Designing a helical minibinder against RecX

How can a small protein cover exposed nonpolar side chains while also satisfying the charges and backbone groups that lie among them? This is the problem posed by our site on the regulatory protein RecX from Candidatus Curtissbacteria, where leucines and aromatic rings sit beside lysines, arginines and aspartates. Burying nonpolar surface is generally favorable, but a polar group that loses its water needs a new partner.

The target sequence: MPQITAIEPQKRKKGRFNIFLDGKFAFSADESFLVKNHLQIGQELTGLQVEKYIKETELTKLFDASLRFLSFRPRSEKETSQYLAKKIAHHDSIKYKQALASPQISVVIEKLKKYKYLDDLEFAKWWVSSRVKSNPKGLLFIKYELTKKGIAKDIIEKVLSKFPSETTLAKKAIGKKLKLWKKLPPPKLKNKVYLYLRGKGFNYDTAQEIFAFLQRKS

The starting binder, 69 residues long: MTRRERRIANIRYLLRHARRMLREKRAELAEARARGASPARIADLEEAVRLYERRIREFEALIRELRAQ

The two are predicted to dock like this:
């Protein structure tokens, strides 16, 4: 039976330890894991205990990594799954596509969802709100972005049904350019407005409405 | 908005969510204890509460650090 030969603190992570079995690194764990399982130097472990501890500590490491990833901004389930696959691929020296199939990802994702650290509805609400404030795009482009983030169709429809009119977003998007374009003759102004708004994914009717709006204010 | 200001805004959003979830989990735990839920269920809720408490402290510290820069 393998024996714990060393328990060494990690240099960079306080409260984390490396556990060695028969002189070889086996797994890392935090202090609460050591106390809970009464791990001591000289202790003998069964093969089943070793497998259980490795599995539990690997899942804890992935869960903690996902929480750090989620500390920067809201993330979708798809973004988080891809992040975890990259972590696994690097750790296990396997290809990304193979790592995506790892059952560890499902376990971590389900735990994150259970505690509401992942919520695609909340992510979609946040994404739309952020797009309104700082970098407005047309409705089809926002829908495309949410789709790329893996957001389900019904969630996309739900959050976009509460969306301000595309005209409101287009006014925000063009606002910086208004000063630059305001003195242009109407044919040139029309071309500038259409090119800019169409390039940001606003539909033709919206661009036409904005041009008409600008003509009334001039 | 600066990158730092955007980072703080994102953390504030996450902090509001974490505080709401902590309140909900504390209520859930109190109810589970009152009705005599299984020890496994109670331990699970206790873990959730501790995770949110730690996460709130971390977010608050991150905001302080970012403001001090």

All structures here are computed, and every verdict on binding comes from a prediction about the interface, not from a measurement.

The starting binder meets RecX with two helices. On helix 1, Arg7 rests against target Phe72, Asn10 against Arg73, Tyr13 against Pro74 and Trp126, and Leu14 against Ser71, Arg73 and Pro74. Binder His17 hydrogen bonds to the backbone of target Lys116. On helix 2, Asp44 forms a salt bridge with target Lys114, while Ala48, Leu51 and Tyr52 gather around target Tyr115. Binder Arg55 hydrogen bonds to the target backbone at Leu67 and Leu70, and binder Phe59 meets Ser71. Every substitution below is in the binder, and each mutant is built on, and compared with, the best design so far.

1. Here Ile11Thr + Glu65Arg raises predicted binding. Ile11, on helix 1, only grazes target Ser71, and the smaller, polar threonine makes no lasting contact. Position 65, on helix 2, reverses its charge but engages the target in neither form. The contacts do not explain the gain. Both substitutions are carried forward.

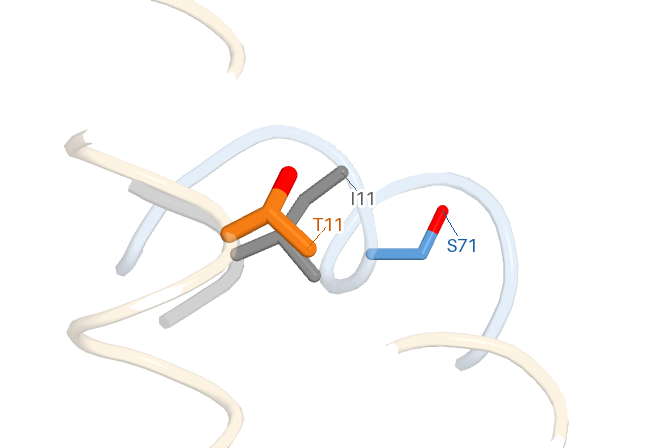
Ile11Thr beside target Ser71, with the old side chain in gray, the new one in orange and the target in blue. Each close-up shows one of several predicted models, with close polar atoms joined by dashes; the text follows the consensus of the predictions, so the two can differ.

2. With Tyr13Met + Leu51Val, predicted affinity falls far below that of the best design so far. Tyr13 had lain against target Pro74 and Trp126, whereas Leu51 only brushed Tyr117. The mutant cannot be placed reliably on RecX, so its contacts are unknown. Losing a flat ring suited to proline and tryptophan is a plausible cost, though the valine may also contribute.

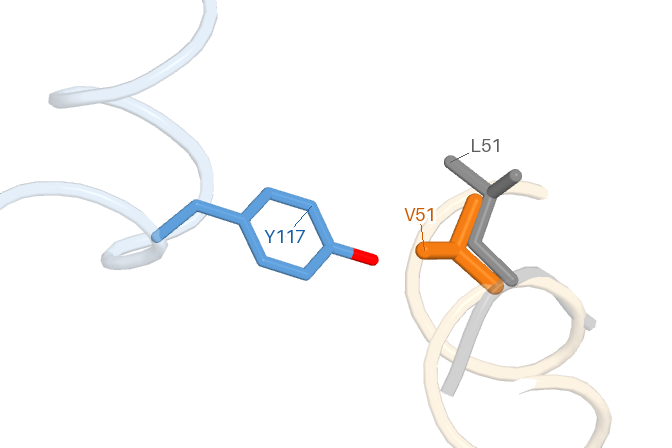
Leu51Val near target Tyr117, overlaid on the earlier design's pose.

3. The model estimates that Arg7Trp + Tyr13Trp diminishes binding. Trp7 lies against target Phe72, as the arginine did. Trp13 keeps the contact with target Trp126, reaches Lys125 and Ser129 and hydrogen bonds to Glu122, but leaves Pro74. A larger ring can evidently find new partners without the design improving as a whole.

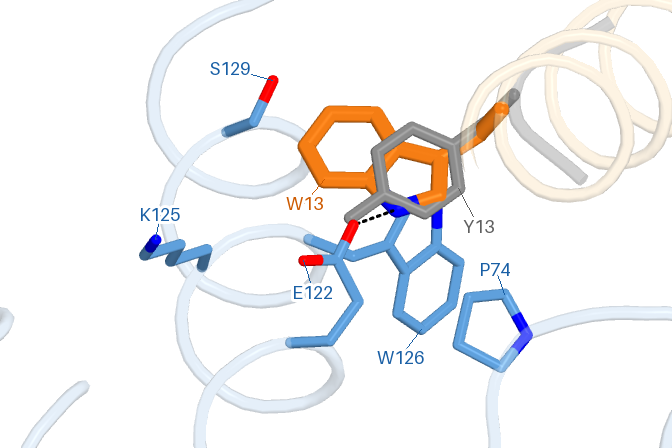
Tyr13Trp among target Pro74, Glu122, Lys125, Trp126 and Ser129.

4. Built into the best design so far, Arg7Phe + Asp44Tyr is predicted to loosen binding greatly, and no dependable arrangement of the complex emerges. Phenylalanine might in principle replace Arg7 against target Phe72, but neutral tyrosine cannot reproduce the salt bridge from Asp44 to target Lys114. The lost charge is therefore the likelier cause, although the pair does not isolate it.

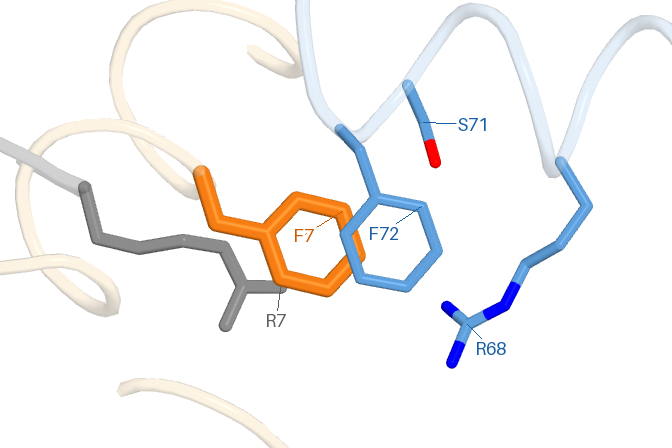
Arg7Phe with target Arg68, Ser71 and Phe72.

5. Here Leu14Asn + Phe59Tyr sharply lowers computed binding. Asn14 stays against target Arg73 and hydrogen bonds to the backbone of Leu70 and Ser71, but gives up leucine's contact with Pro74. Tyr59 meets target Ser71 as before. Elsewhere, binder Tyr13 gains hydrogen bonds to target Glu122, while Tyr52 loses its contact with target Tyr117 and Arg55 its bond to Leu67. The new hydrogen bonds may not repay the cost of dehydrating polar groups and disturbing helix 2.

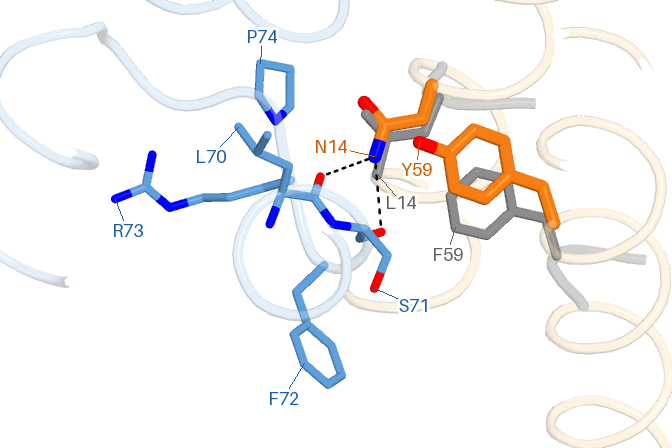
Leu14Asn + Phe59Tyr along target residues Leu70 to Pro74.

6. For Tyr13His + Asp44Gly, expected affinity is greatly diminished, and the binder's position becomes uncertain. Histidine offers target Pro74 and Trp126 a smaller, more polar ring. Glycine removes the carboxylate that paired with target Lys114 and also tends to destabilize helices. Either change could be responsible.

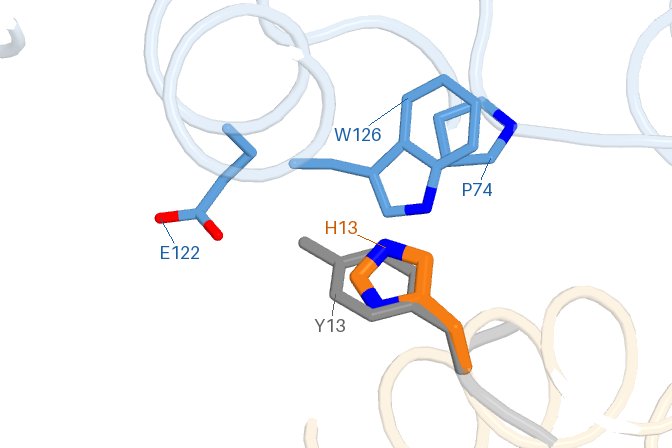
Tyr13His near target Pro74, Glu122 and Trp126, overlaid on the earlier design's pose.

7. By the model's estimate, Lys25Val + Ala48Glu weakens binding severely, leaving no trustworthy complex to inspect. Lys25, on helix 1, had only skimmed target Lys114, while Ala48 sat against Tyr115. A long, charged glutamate may fit poorly where a methyl group met that ring, and valine is also a poorer helix former than lysine.

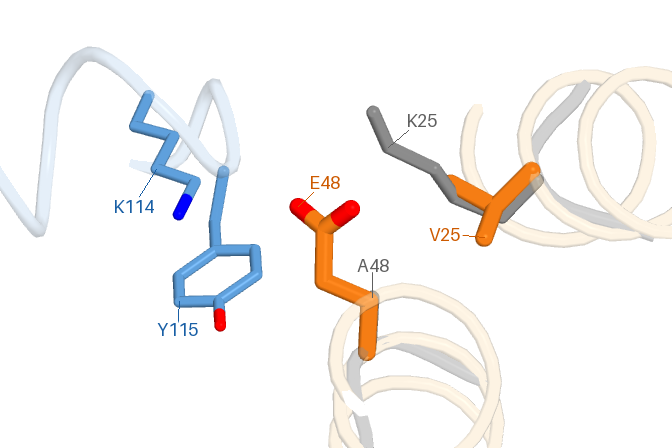
Lys25Val + Ala48Glu near target Lys114 and Tyr115, overlaid on the earlier design's pose.

8. Introduced into the best design so far, Tyr13His + Leu51Tyr greatly loosens modelled binding. Again the binder has no convincing placement. Tyrosine adds bulk where Leu51 lightly touched target Tyr117, and histidine replaces the ring against Pro74 and Trp126. Together with mutant 6, this suggests that His13 is a poor substitute, though it is accompanied by another change both times.

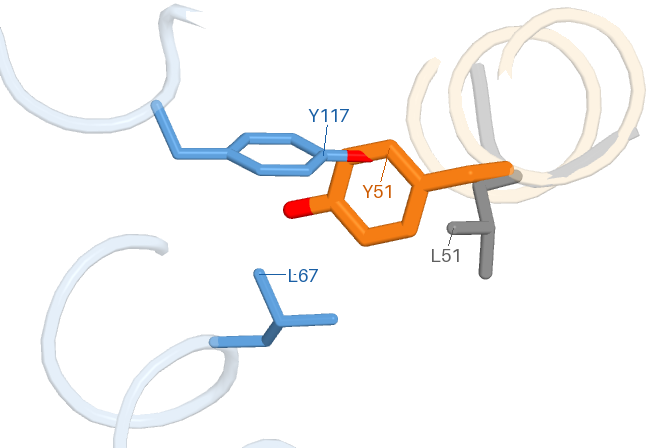
Leu51Tyr near target Leu67 and Tyr117, overlaid on the earlier design's pose.

9. Here Asn10His + Asp44Glu lowers predicted binding steeply, and the new contacts cannot be assigned. Histidine puts a bulkier group where Asn10 met target Arg73. Glutamate preserves the charge facing target Lys114 but adds a methylene, which may spoil the geometry of the salt bridge. We cannot tell which matters more.

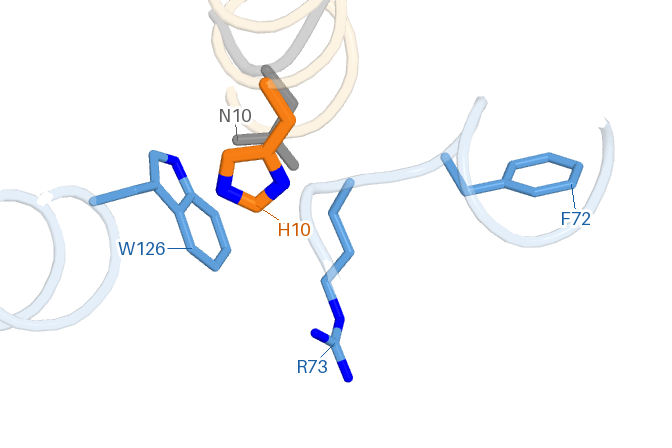
Asn10His with target Phe72, Arg73 and Trp126.

10. With Arg3Pro + His17Phe + Asp44Glu, computed affinity drops far below that of the best design so far, with no well-defined complex. Arg3 had no stable target contact, but proline could disturb the start of helix 1. Phenylalanine's side chain cannot make the hydrogen bond from position 17 to the backbone of target Lys116. Glu44, shared with mutant 9, is a suspect but not a proven cause.

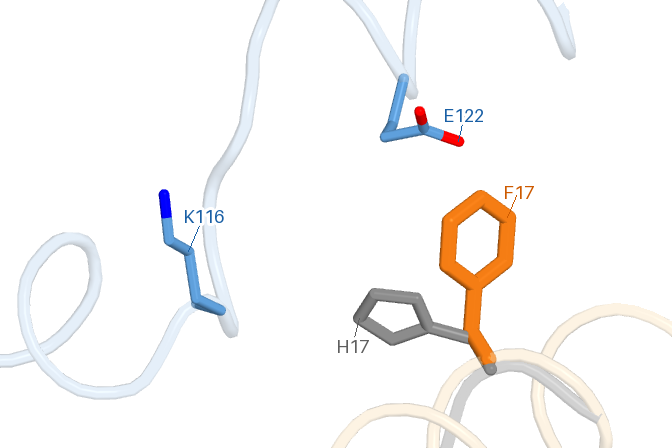
His17Phe near target Lys116 and Glu122, overlaid on the earlier design's pose.

11. The model estimates that Arg7Trp + His17Phe + Arg55Asp boosts binding greatly. The binder shifts on RecX. Trp7 keeps the contact with target Phe72 and hydrogen bonds to Ser71, while Phe17 trades histidine's backbone bond for packing against Lys116 and Tyr117. Asp55 gives up arginine's backbone bonds, lies against target Leu67 and Tyr117, and hydrogen bonds to that tyrosine, despite the like charge of Asp64 nearby. Along helix 1, Arg3 and Asn10 now reach target Phe72 and Leu14 reaches Leu70, while Asn10 leaves Arg73 and Tyr13 leaves Pro74 and Trp126. Trp7 and Phe17 both appeared in unsuccessful mutants, so the gain may depend on Asp55 or on the combination. All three substitutions are carried forward.

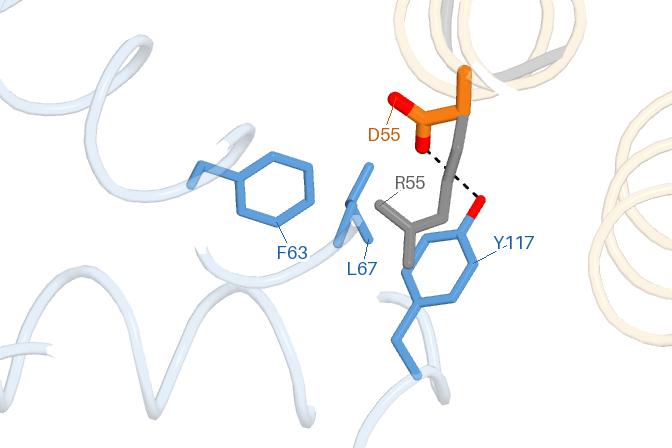
Arg55Asp with target Phe63, Leu67 and Tyr117, the old binder overlaid on the new pose.

12. Engineered into this new best design, Asn10Met + Phe17Gln + Tyr52Trp is predicted to loosen binding drastically, and no reliable placement is found. Asn10 had hydrogen bonded to the target backbone at Leu70 and Ser71, and Tyr52 to the backbone at Tyr115. The mutant removes both the amide and the hydroxyl, along with the Phe17 ring against target Lys116 and Tyr117. Any of these losses could matter.

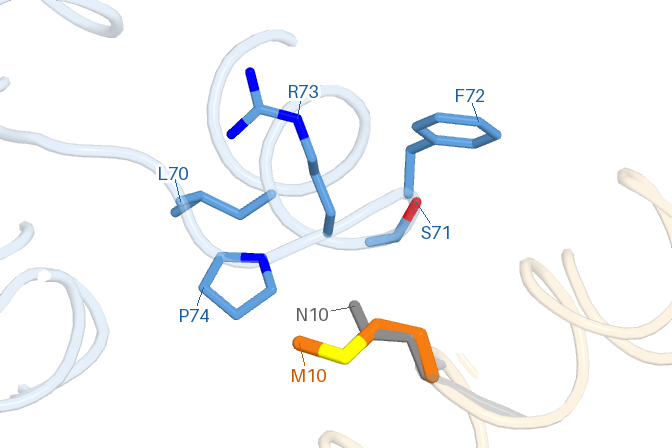
Asn10Met along target residues Leu70 to Pro74, overlaid on the earlier design's pose.

13. Here Thr11Ile + Asp55Thr lowers expected binding. Position 11 only grazes target Ser71 in either form. Thr55 still lies against target Leu67 and Tyr117 and removes the like charge near Asp64, but the hydrogen bond to Tyr117 is gone. Binder Asn10 and Leu14 also lose their packing against target Phe72 and Leu70, and binder Arg50 approaches the like-charged Lys36. Aspartate's hydrogen bond may be worth its electrostatic cost, though part of mutant 1 is undone here too.

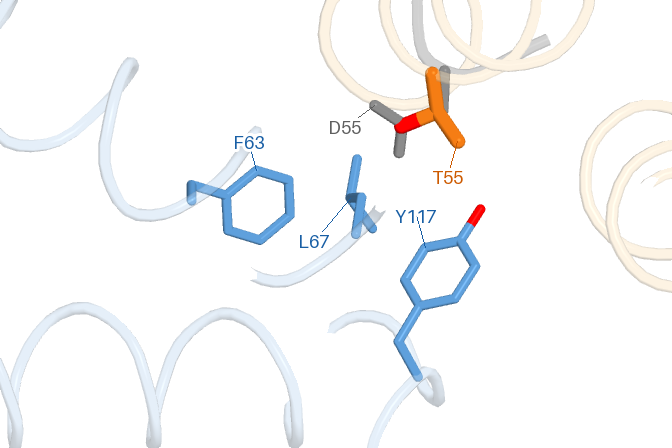
Asp55Thr with target Phe63, Leu67 and Tyr117.

14. For Arg3Lys + Phe59His, predicted affinity is much reduced and the mode of binding is unresolved. In the shifted arrangement, Arg3 rests on target Phe72 and Phe59 covers Leu67 and Tyr117. Polar histidine probably suits that nonpolar patch less well, and lysine lacks the flat guanidinium group with which arginine can lie on a ring.

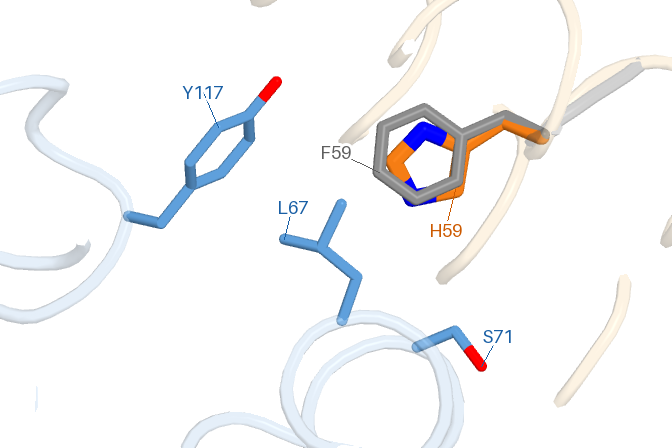
Phe59His near target Leu67, Ser71 and Tyr117, overlaid on the earlier design's pose.

15. According to the model, Ala48Val + Asp55Glu diminishes binding greatly. With no credible complex, we must reason from the old contacts. Branched valine may crowd target Tyr115, consistent with the result for glutamate at position 48. The longer Glu55 may miss the hydrogen bond to target Tyr117 or carry its charge nearer Asp64.

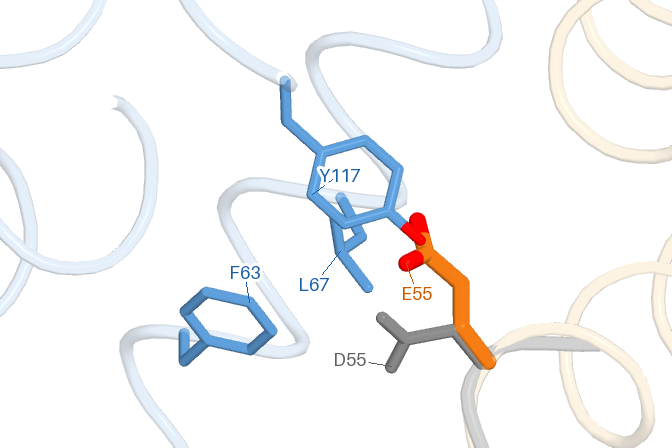
Asp55Glu near target Phe63, Leu67 and Tyr117, overlaid on the earlier design's pose.

16. Placed in the best design so far, Trp7Asn + Leu51Ile loosens computed binding by a wide margin. Asn7 still touches target Phe72 but loses both packing and the hydrogen bond at Ser71, and binder Arg3 leaves Phe72. Ile51 keeps leucine's contacts with target Phe63 and Tyr115 and adds Lys111, while binder Arg50 comes close to target Lys36. The contacts suggest that asparagine is too short, though an effect of isoleucine cannot be excluded.

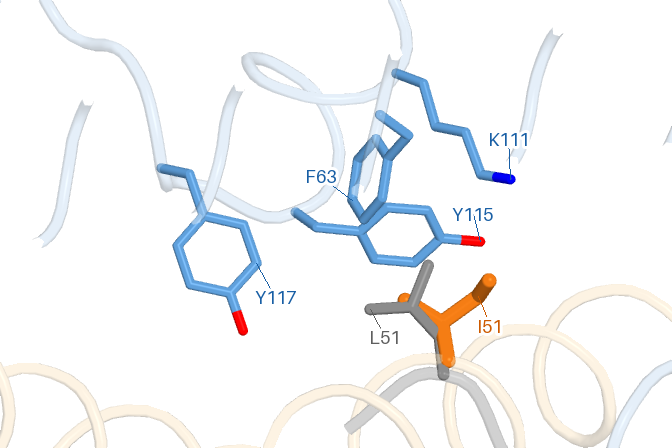
Leu51Ile among target Phe63, Lys111, Tyr115 and Tyr117.

17. Here Trp7Arg + Glu58Asn raises predicted binding. Arg7 reproduces tryptophan's hydrogen bond to target Ser71 and its packing against Ser71 and Phe72, although binder Arg3 again leaves Phe72. On helix 2, Glu58 had held a negative charge near target Asp64, which neutral Asn58 merely brushes. Relief of that repulsion is a reasonable, if unisolated, explanation. Both substitutions are kept.

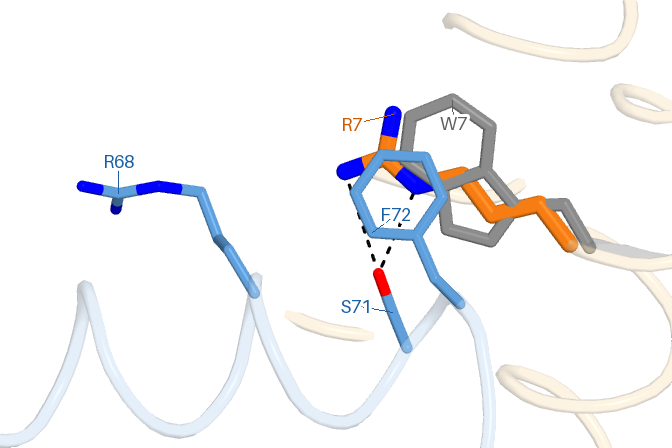
Trp7Arg with target Arg68, Ser71 and Phe72.

Mutant 17 is the best design overall, with a confidently modelled interface and far better predicted binding than the start. Because position 7 has returned to arginine, its net change is Ile11Thr + His17Phe + Arg55Asp + Glu58Asn + Glu65Arg.

The final sequence: MTRRERRIANTRYLLRFARRMLREKRAELAEARARGASPARIADLEEAVRLYERDIRNFEALIRRLRAQ

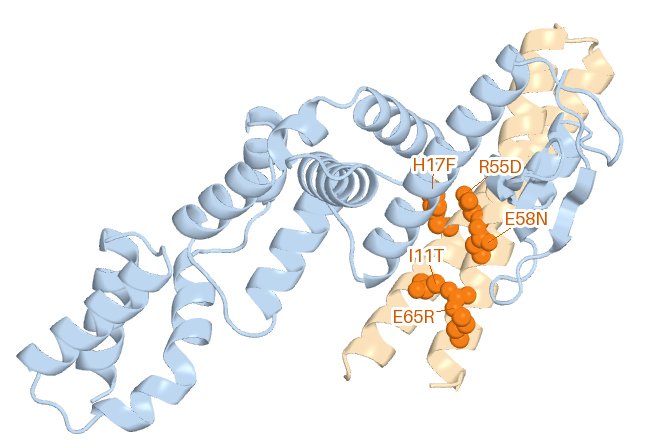
The final complex, with RecX in pale blue, the binder in pale orange and the side chains that differ from the start as orange spheres.

What does this site want from a binder? At its center, the predictions favor nonpolar cover: binder Leu14 against target Leu70, Phe17 against Lys116 and Tyr117, Leu51 against Phe63 and Tyr115, a small Ala48 against Tyr115, and Phe59 against Leu67 and Tyr117. Among these they favor well-placed hydrogen bonds, from binder Asn10 and Tyr52 to the target backbone at Phe72 and Tyr115, and between a short Asp55 and target Tyr117. Position 7 appears to suit a long side chain with a flat, hydrogen-donating end, such as arginine or tryptophan, that reaches both target Ser71 and Phe72.

Around this center, the favored design pairs charges: binder Asp44 with target Lys114, Glu47 with Lys36, and Arg54 with Asp30 and Asp64, while position 58 stays neutral. The predictions disfavor mutants that replace Asp44, enlarge Ala48, lengthen Asp55 or put polar side chains in place of Leu14, Phe17 or Phe59. Since every mutant combines substitutions, these preferences are inferences, and they may change when the binder shifts on its target.